The most distinctive feature of this site is a tyrosine held between two glycines in a loop, an aromatic ring that a binder can cover from several directions. It belongs to an archaeal DNA ligase D 3'-phosphoesterase domain-containing protein, and the binder is a nanobody (VHH). All structures and outcomes here were computed from models, and none has been tested by experiment.

Target sequence: MPIFVVHSHFARNHHYDLRLEFNGALKSWAVPKEPPLNHGVKRLAIQVPNHPLSYAKFQGKIKEGYGKGIVKIWDKGTFKTISKSKNKIEVNFKGRKLKGRYALVLFRKPKQWLFFKEKI

Starting nanobody sequence: QVQLVESGGGLVQAGGSLRLSCAASGNLHGLLYMGWYRQTPGSQRELVATIGPGSSSGAGNTNYVDSVKGRFTISGDNAKNTVYLQMSSLKPEDTAVYYCNLYRVDFPRQGAYDYWGQGTQVTVSS

Folding the sequences together gives this model.
Amino acid sequence: MPIFVVHSHFARNHHYDLRLEFNGALKSWAVPKEPPLNHGVKRLAIQVPNHPLSYAKFQGKIKEGYGKGIVKIWDKGTFKTISKSKNKIEVNFKGRKLKGRYALVLFRKPKQWLFFKEKI
Amino acid sequence: QVQLVESGGGLVQAGGSLRLSCAASGNLHGLLYMGWYRQTPGSQRELVATIGPGSSSGAGNTNYVDSVKGRFTISGDNAKNTVYLQMSSLKPEDTAVYYCNLYRVDFPRQGAYDYWGQGTQVTVSS
Repeated sequence: MPIFVVHSHFARNHHYDLRLEFNGALKSWAVPKEPPLNHGVKRLAIQVPNHPLSYAKFQGKIKEGYGKGIVKIWDKGTFKTISKSKNKIEVNFKGRKLKGRYALVLFRKPKQWLFFKEKI
Repeated sequence: QVQLVESGGGLVQAGGSLRLSCAASGNLHGLLYMGWYRQTPGSQRELVATIGPGSSSGAGNTNYVDSVKGRFTISGDNAKNTVYLQMSSLKPEDTAVYYCNLYRVDFPRQGAYDYWGQGTQVTVSS
């Protein structure tokens, strides 16, 4: 089962990082606000470069440079891919917080997505 | 405005090594990722390697395309706002123009911006 992690990054700008395992790497998005737990809330998710799978377990202090601050695991688990295309990813999360069907939809090229829980 | 200055390209025999450098200057605020891409004529620009925040952590915030794993190493010097690509065991298929990229996420503006260098030619002779 592919893994996911959501990091909470306490830096100059507090944000969340959503990371999904695809093809042996973590496809990743920076999410400025807390991921939605209920339908009806859409979050901006800005795609960032992939991260290695080993980063999923990371927690701790980034001591230097850009992104300096504290990283905590906010949620983790597994997911099933419902569908995946260039512009849309639908998954079923099995996490402690993120549970059920979610979508990531590219809404502004090239890197700006909407992340939300689906009604079903 | 962001400026990226690449150096270190050139001609090298197969099996040889080169080290590329990219120095960044200008508006470097926000969450920054840097990396190297390459392009051959008639193809789209291909990711080679990226490095993200906390590069000194040891857990690795680097990523590589499979064809260069074990041969190329990306690293950074935060004091100089510089990223390096150490290329070893070079093959003729590594011949390309190598471009430095800086990707900046601006949380207040909720945007992302790509900046590119002018490119440096790497030619690997057989």

Residues are numbered sequentially along each chain, so the nanobody numbers do not follow an antibody scheme. The tyrosine is target Y66. In the starting model, binder L28 and L32 (CDR1) lay against it, and framework N81 hydrogen-bonded to it. Binder Y33 (CDR1), T50 (CDR2) and Y103 (CDR3) met the target's V48–P49 stretch. Further along CDR3, V105 reached target I46, F107 filled a patch formed by N13, H15, A30 and P32, and Q110 covered L44.

### Variant 1: G54L, S57D and Q110F

This variant changed two CDR2 positions and one in CDR3, and its predicted effect was negative. The parent sequence was kept. Binder Q110 had rested on target L44, G54 had only grazed I62, and S57 had no lasting partner. The variant could not be placed reliably. A bulky ring at 110 may have fitted poorly, but the three changes were not separated.

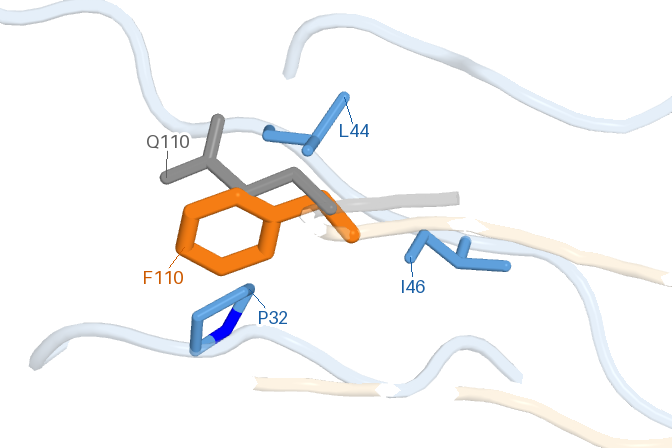
Close-up of Q110F, with the old side chain gray, the new one orange and target residues P32, L44 and I46 blue. In every panel, a dashed line is a polar contact in that particular model; some don't hold up in repeat predictions, and the text doesn't count them.

### Variant 2: Y33R, T50I and P53L

With these changes in CDR1 and CDR2, the modelled interface deteriorated severely, and the parent sequence stayed in place. Y33 had packed against target V48, P49 and H51, T50 against P49, while P53 lightly touched I62 and G67. No dependable placement remained. A charged arginine probably suited the largely nonpolar V48–P49 surface badly, though T50I and P53L may have contributed.

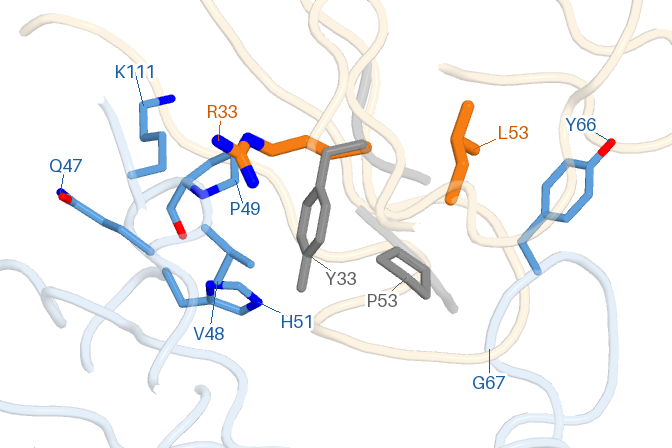
Close-up of Y33R and P53L laid onto the earlier design's pose, with target residues Q47, V48, P49, H51, Y66, G67 and K111.

### Variant 3: P53F, G54L and F107L

The predicted effect of these two CDR2 changes and one CDR3 change was neutral, so the parent sequence was retained. L107 still covered target N13 and H15 but lost A30 and P32, as might be expected of a smaller side chain. Neighboring P108 gained contact with N13. F53 found no stable partner, and L54 only brushed G65 and Y66.

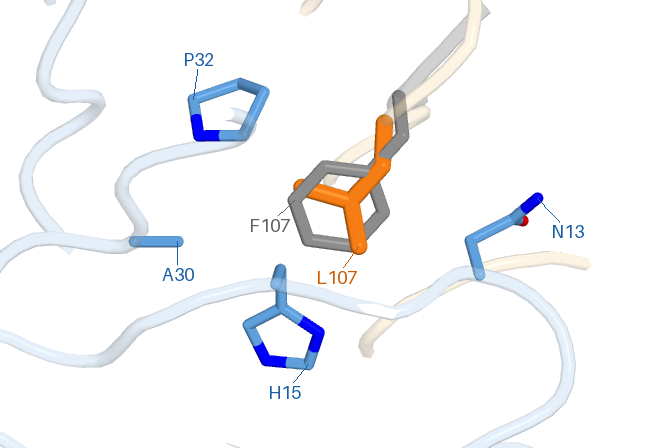
Close-up of F107L, with target residues N13, H15, A30 and P32.

### Variant 4: L32I, Y103H and D106N

This combination of one CDR1 change and two CDR3 changes had a strongly negative predicted effect, and none was carried forward. In the parent, L32 lay on target Y66, and the Y103 side chain bonded to the backbone of Q47 while packing on V48, P49 and K111. D106 had no settled contact. The new complex could not be modelled with confidence. Histidine, smaller and more polar than tyrosine, may have covered this surface less well.

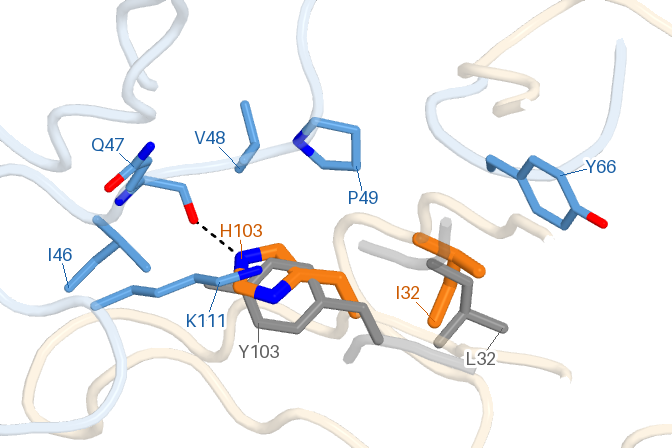
Close-up of Y103H and L32I, with target residues I46, Q47, V48, P49, Y66 and K111.

### Variant 5: G54K and P108R

Here one CDR2 and one CDR3 residue became positively charged, and the modelled interface improved. Both changes entered the parent sequence. The backbone of K54 paired with that of target K63, while R108, like P108 before it, merely grazed N13. Elsewhere, binder H29 settled on Y66, P53 on I62 and S55 on F58. These added contacts may account for the gain, but neither change was tested alone.

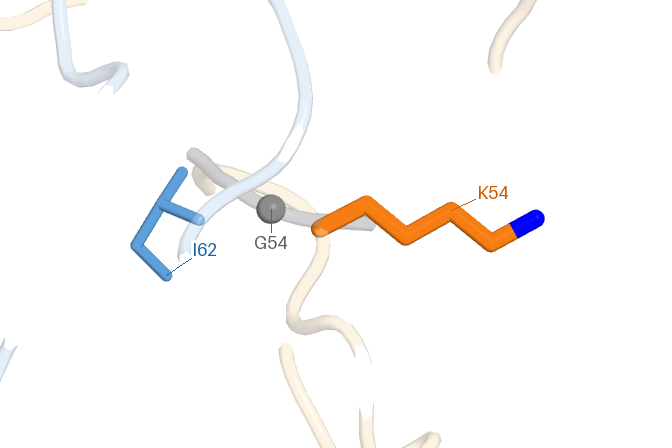
Close-up of G54K, with target residue I62.

### Variant 6: L31Q, L32Y and F107I

Two CDR1 changes and one in CDR3 gave a positive predicted effect, and all three were carried forward. Q31 made light contact with target H9, H15, Y66 and G67. Y32 lost the hold that L32 had on Y66, and I107 kept N13, H15 and P32 but gave up A30. Binder L28 also came away from Y66, and P53 from I62. Against these losses, binder D114 formed a salt bridge with target K111, an attraction of opposite charges that may have helped.

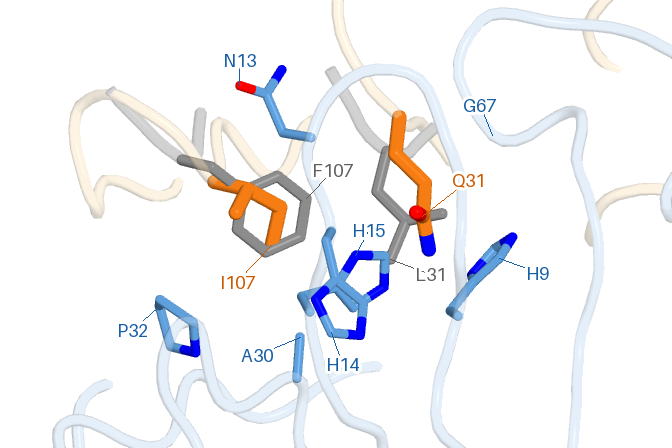
Close-up of F107I and L31Q, with target residues H9, N13, H14, H15, A30, P32 and G67.

### Variant 7: Y103H, I107M and D114N

All three changes fell in CDR3, and the modelled interface deteriorated sharply. The parent sequence was left as it was. It had relied on Y103 around target Q47–P49 and K111, on I107 over N13, H15 and P32, and on the D114–K111 salt bridge. None of these contacts could be reliably placed afterward. Asparagine lacks the charge needed for that salt bridge, a likely but not isolated cause.

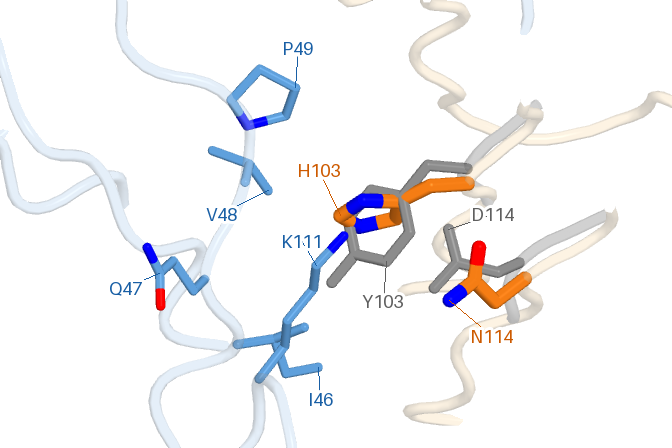
Close-up of Y103H and D114N laid onto the earlier design's pose, with target residues I46, Q47, V48, P49 and K111.

### Variant 8: S56D and S57I

These neighboring CDR2 changes had a negative predicted effect and were not adopted. S56 had bonded to the backbone of target K61 through both its own backbone and its side chain, while S57 had packed on F58. D56 kept only a faint touch on I62, and I57 had no stable partner. Binder A59 left F58, and the D114–K111 salt bridge disappeared. The loss of these contacts probably explains the decline.

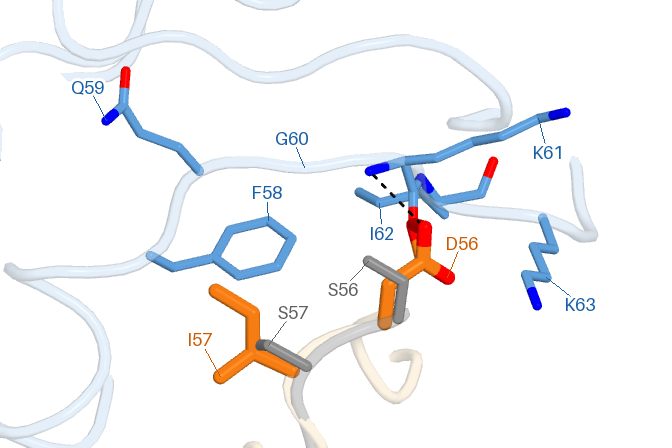
Close-up of S56D and S57I, with target residues F58, Q59, G60, K61, I62 and K63.

### Variant 9: Y32I, K54G and Y103L

This variant changed one residue in each CDR, restoring the original glycine at 54, and the modelled interface improved. All three changes joined the parent sequence. I32 packed on target Y66, where Y32 had not. L103 kept V48 and K111 but lost the bond to the Q47 backbone, and S56 released K61. Binder L28 returned to Y66, Q31 packed on H15 and N78 on G65. Renewed nonpolar cover over Y66 may have outweighed the lost polar contacts.

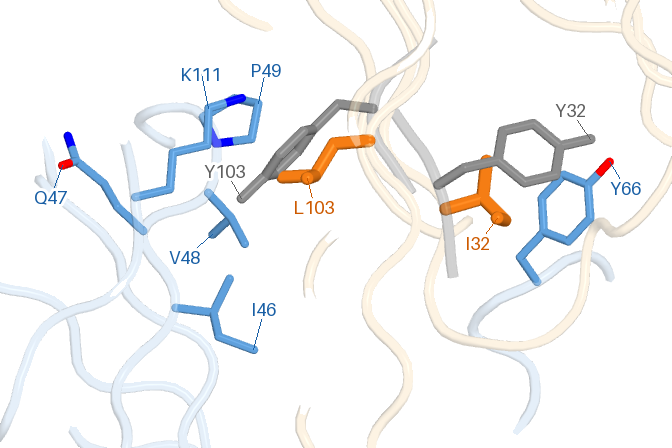
Close-up of Y103L and Y32I, with target residues I46, Q47, V48, P49, Y66 and K111.

### Variant 10: L28I and I107F

For this pair, in CDR1 and CDR3, the predicted effect was negative, and the parent sequence stood. I28 still lay on target Y66. F107 kept N13, H15 and P32 and even regained A30, while Q31 exchanged packing on H15 for a hydrogen bond to it. The contacts alone do not explain the decline.

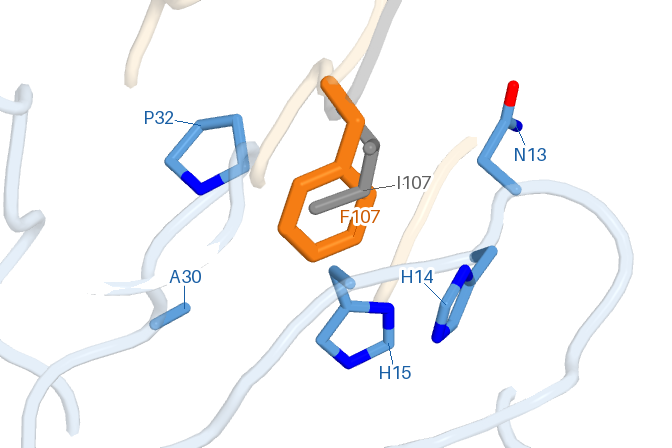
Close-up of I107F, with target residues N13, H14, H15, A30 and P32.

### Variant 11: L28I and S55G

Changing these CDR1 and CDR2 residues left the predicted result essentially level, and the parent sequence was not replaced. I28 touched target Y66 more lightly than L28 had, and G55 lost a faint contact with I62. Leucine and isoleucine are similar in size and polarity, which may be why so little changed.

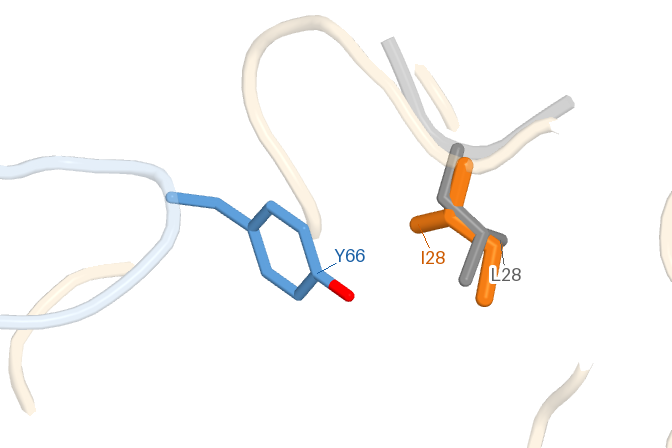
Close-up of L28I, with target residue Y66.

### Variant 12: L28F, Y33I and D114Q

The modelled interface deteriorated greatly with these two CDR1 changes and one CDR3 change, and all were set aside. The parent had L28 on target Y66, Y33 on V48 and P49, and D114 paired with K111. The variant gave no trustworthy arrangement. Glutamine carries no charge to pair with K111, and isoleucine has no aromatic ring, so either loss could have contributed.

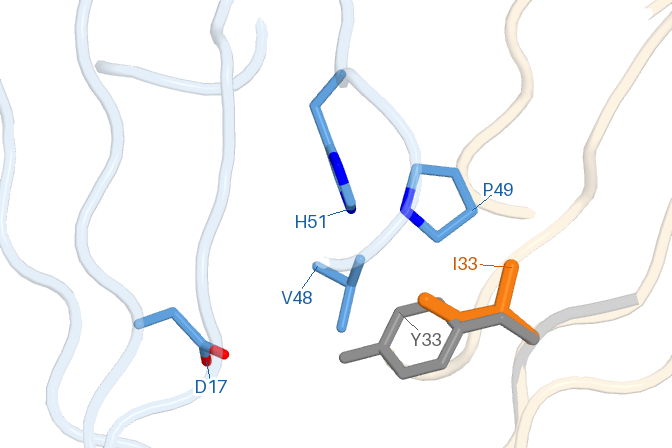
Close-up of Y33I laid onto the earlier design's pose, with target residues D17, V48, P49 and H51.

### Variant 13: L28I, Q31L and Q110A

This set of two CDR1 changes and one CDR3 change had a negative predicted effect, so the parent sequence remained. I28 held target Y66 and L31 held H15, but the Q31 side chain's bond to the Y66 backbone was gone. A110 kept L44 and lost P32, while binder A112 left I46. Leucine cannot replace glutamine's side-chain hydrogen bond, which may be part of the cause.

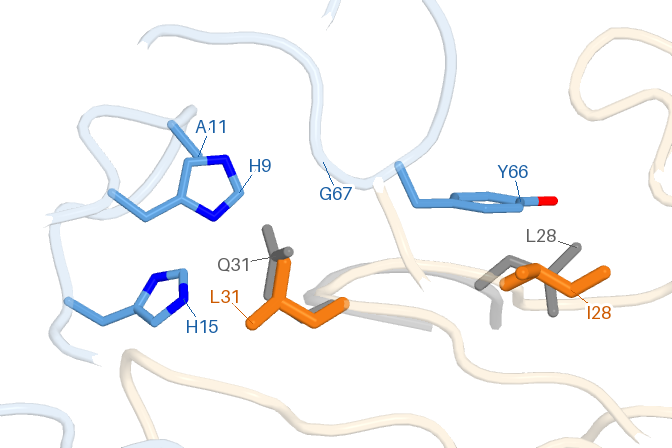
Close-up of Q31L and L28I, with target residues H9, A11, H15, Y66 and G67.

### Variant 14: Q31S, Y33F and G54S

Spread across CDR1 and CDR2, these changes had a strongly negative predicted effect and were not kept. S31 lost the contacts with target H15 and Y66, perhaps because serine is shorter than glutamine. F33 still packed on V48 and P49, and S54 barely met I62. Binder N61 gained H51, but L28 and N81 lost Y66 and N78 lost G65.

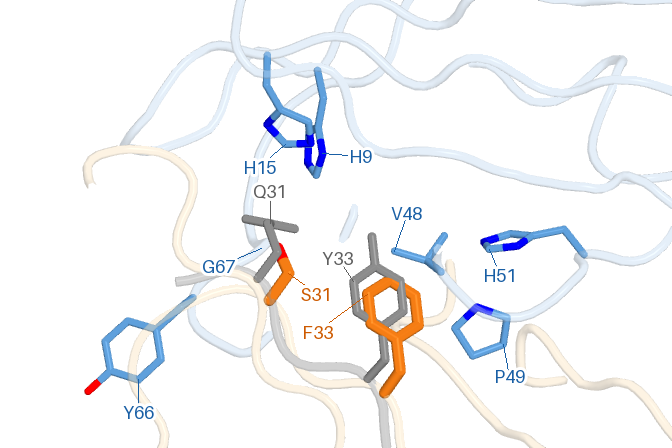
Close-up of Y33F and Q31S, with target residues H9, H15, V48, P49, H51, Y66 and G67.

### Variant 15: I107F and Q110A

With this CDR3 pair, the modelled interface deteriorated by a wide margin, and the parent sequence was retained. F107 again added target A30 to N13, H15 and P32, and Q31 again bonded to H15 instead of packing on it. A110 lost P32 and only skimmed L44, I46 and Q112. Alanine's small size may have left that area thinly covered.

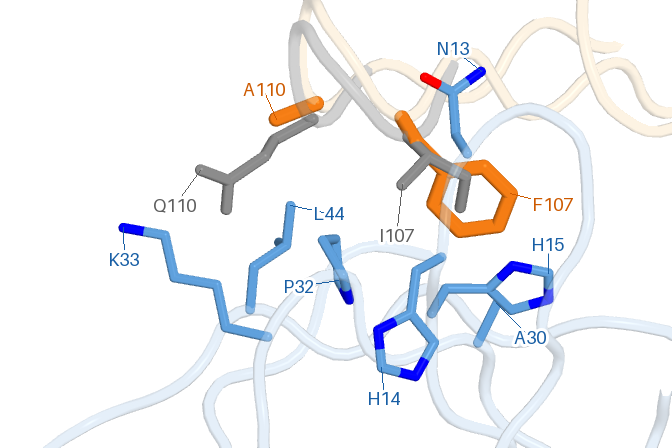
Close-up of I107F and Q110A, with target residues N13, H14, H15, A30, P32, K33 and L44.

### Variant 16: L28M, P53R and G54L

One CDR1 change and two in CDR2 produced a large negative predicted effect, leaving the parent sequence untouched. L28 had packed on target Y66, and P53 and G54 had made only light contacts around I62. The altered complex had no well-supported placement, so the contacts cannot show which change did the harm.

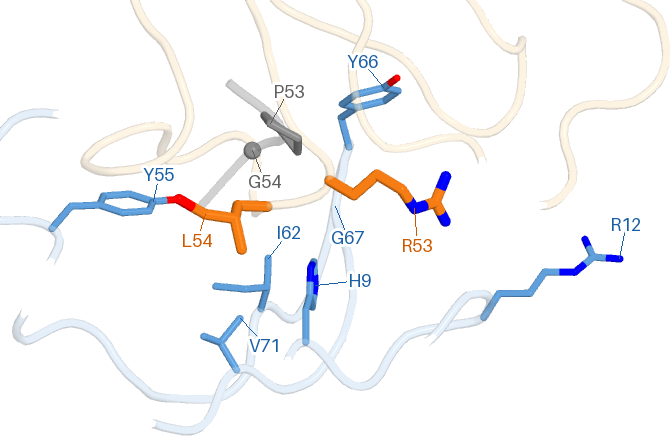
Close-up of G54L and P53R, with target residues H9, R12, Y55, I62, Y66, G67 and V71.

### Variant 17: L28R, G30Q and A112F

Here the modelled interface became much worse, and neither the two CDR1 changes nor the one in CDR3 was carried forward. R28 lost target Y66, plausibly because a charged side chain replaced a nonpolar one. The backbone of Q30 paired with that of G67, and F112 added K111 and Q112 to the I46 contact. These gains did not rescue the prediction.

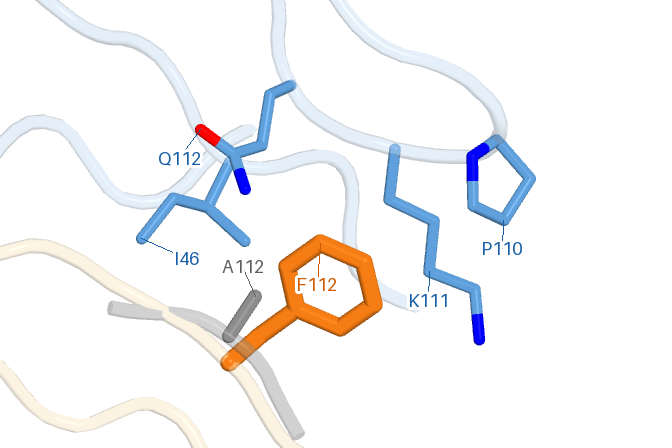
Close-up of A112F, with target residues I46, P110, K111 and Q112.

### Variant 18: Y33L, P53T and G54Q

This CDR1 change and two CDR2 changes had a strongly negative predicted effect, and the parent sequence was kept. Y33 had covered target V48 and P49, while P53 and G54 had sat lightly near I62. The variant had no placement that could be relied on. Leucine's lack of an aromatic ring may have mattered, but the CDR2 changes cannot be excluded.

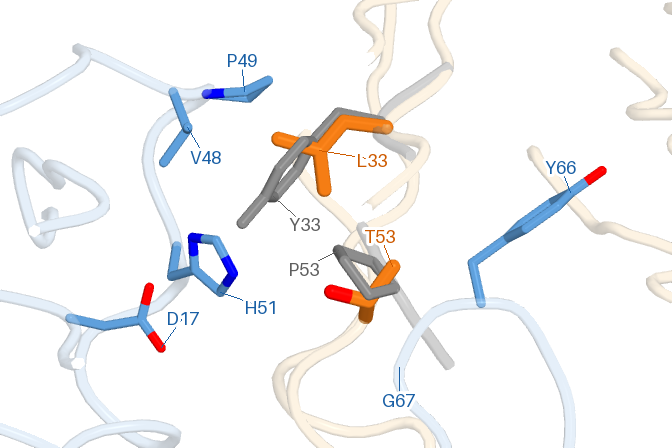
Close-up of Y33L and P53T laid onto the earlier design's pose, with target residues D17, V48, P49, H51, Y66 and G67.

### The final design

The best design was the one reached with Y32I, K54G and Y103L. It differed from the start by L31Q, L32I, Y103L, F107I and P108R, and its predicted improvement over the start was large.

Final nanobody sequence: QVQLVESGGGLVQAGGSLRLSCAASGNLHGQIYMGWYRQTPGSQRELVATIGPGSSSGAGNTNYVDSVKGRFTISGDNAKNTVYLQMSSLKPEDTAVYYCNLLRVDIRRQGAYDYWGQGTQVTVSS

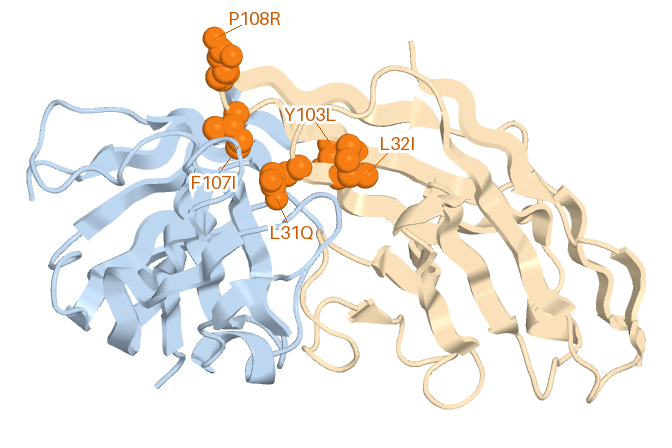
The whole final complex, with the target pale blue, the binder pale orange and the side chains that differ from the start shown as orange spheres.

### What this target wants from a binder

The predictions favored nonpolar cover over target Y66, supplied in the final model by binder L28 and I32. Isoleucine at 28 was neutral in one pairing, whereas phenylalanine, methionine and arginine appeared only in much weaker combinations. At 31, glutamine was favored for reaching both H15 and the Y66 backbone; the leucine and serine variants did worse, though always alongside other changes.

Against V48–P49, tyrosine at 33 is the safest choice. Arginine, isoleucine, phenylalanine and leucine all accompanied large predicted losses, although never alone. At 103, leucine was part of an improvement, while histidine twice accompanied a severe decline.

In the rest of CDR3, the predictions favored isoleucine at 107, glutamine at 110 and aspartate at 114, where its negative charge can meet target K111. Phenylalanine at 107 gained contact without gaining rank, and so did phenylalanine at 112, a reminder that more contact is not necessarily better. In CDR2, glycine at 54 and the original serines at 56 and 57 were the favored choices. What to avoid, on this evidence, is charge against the nonpolar patches, loss of the negative charge opposite K111, and extra bulk at 110 or 112. Because most changes were tested together, these remain preferences to test rather than settled rules.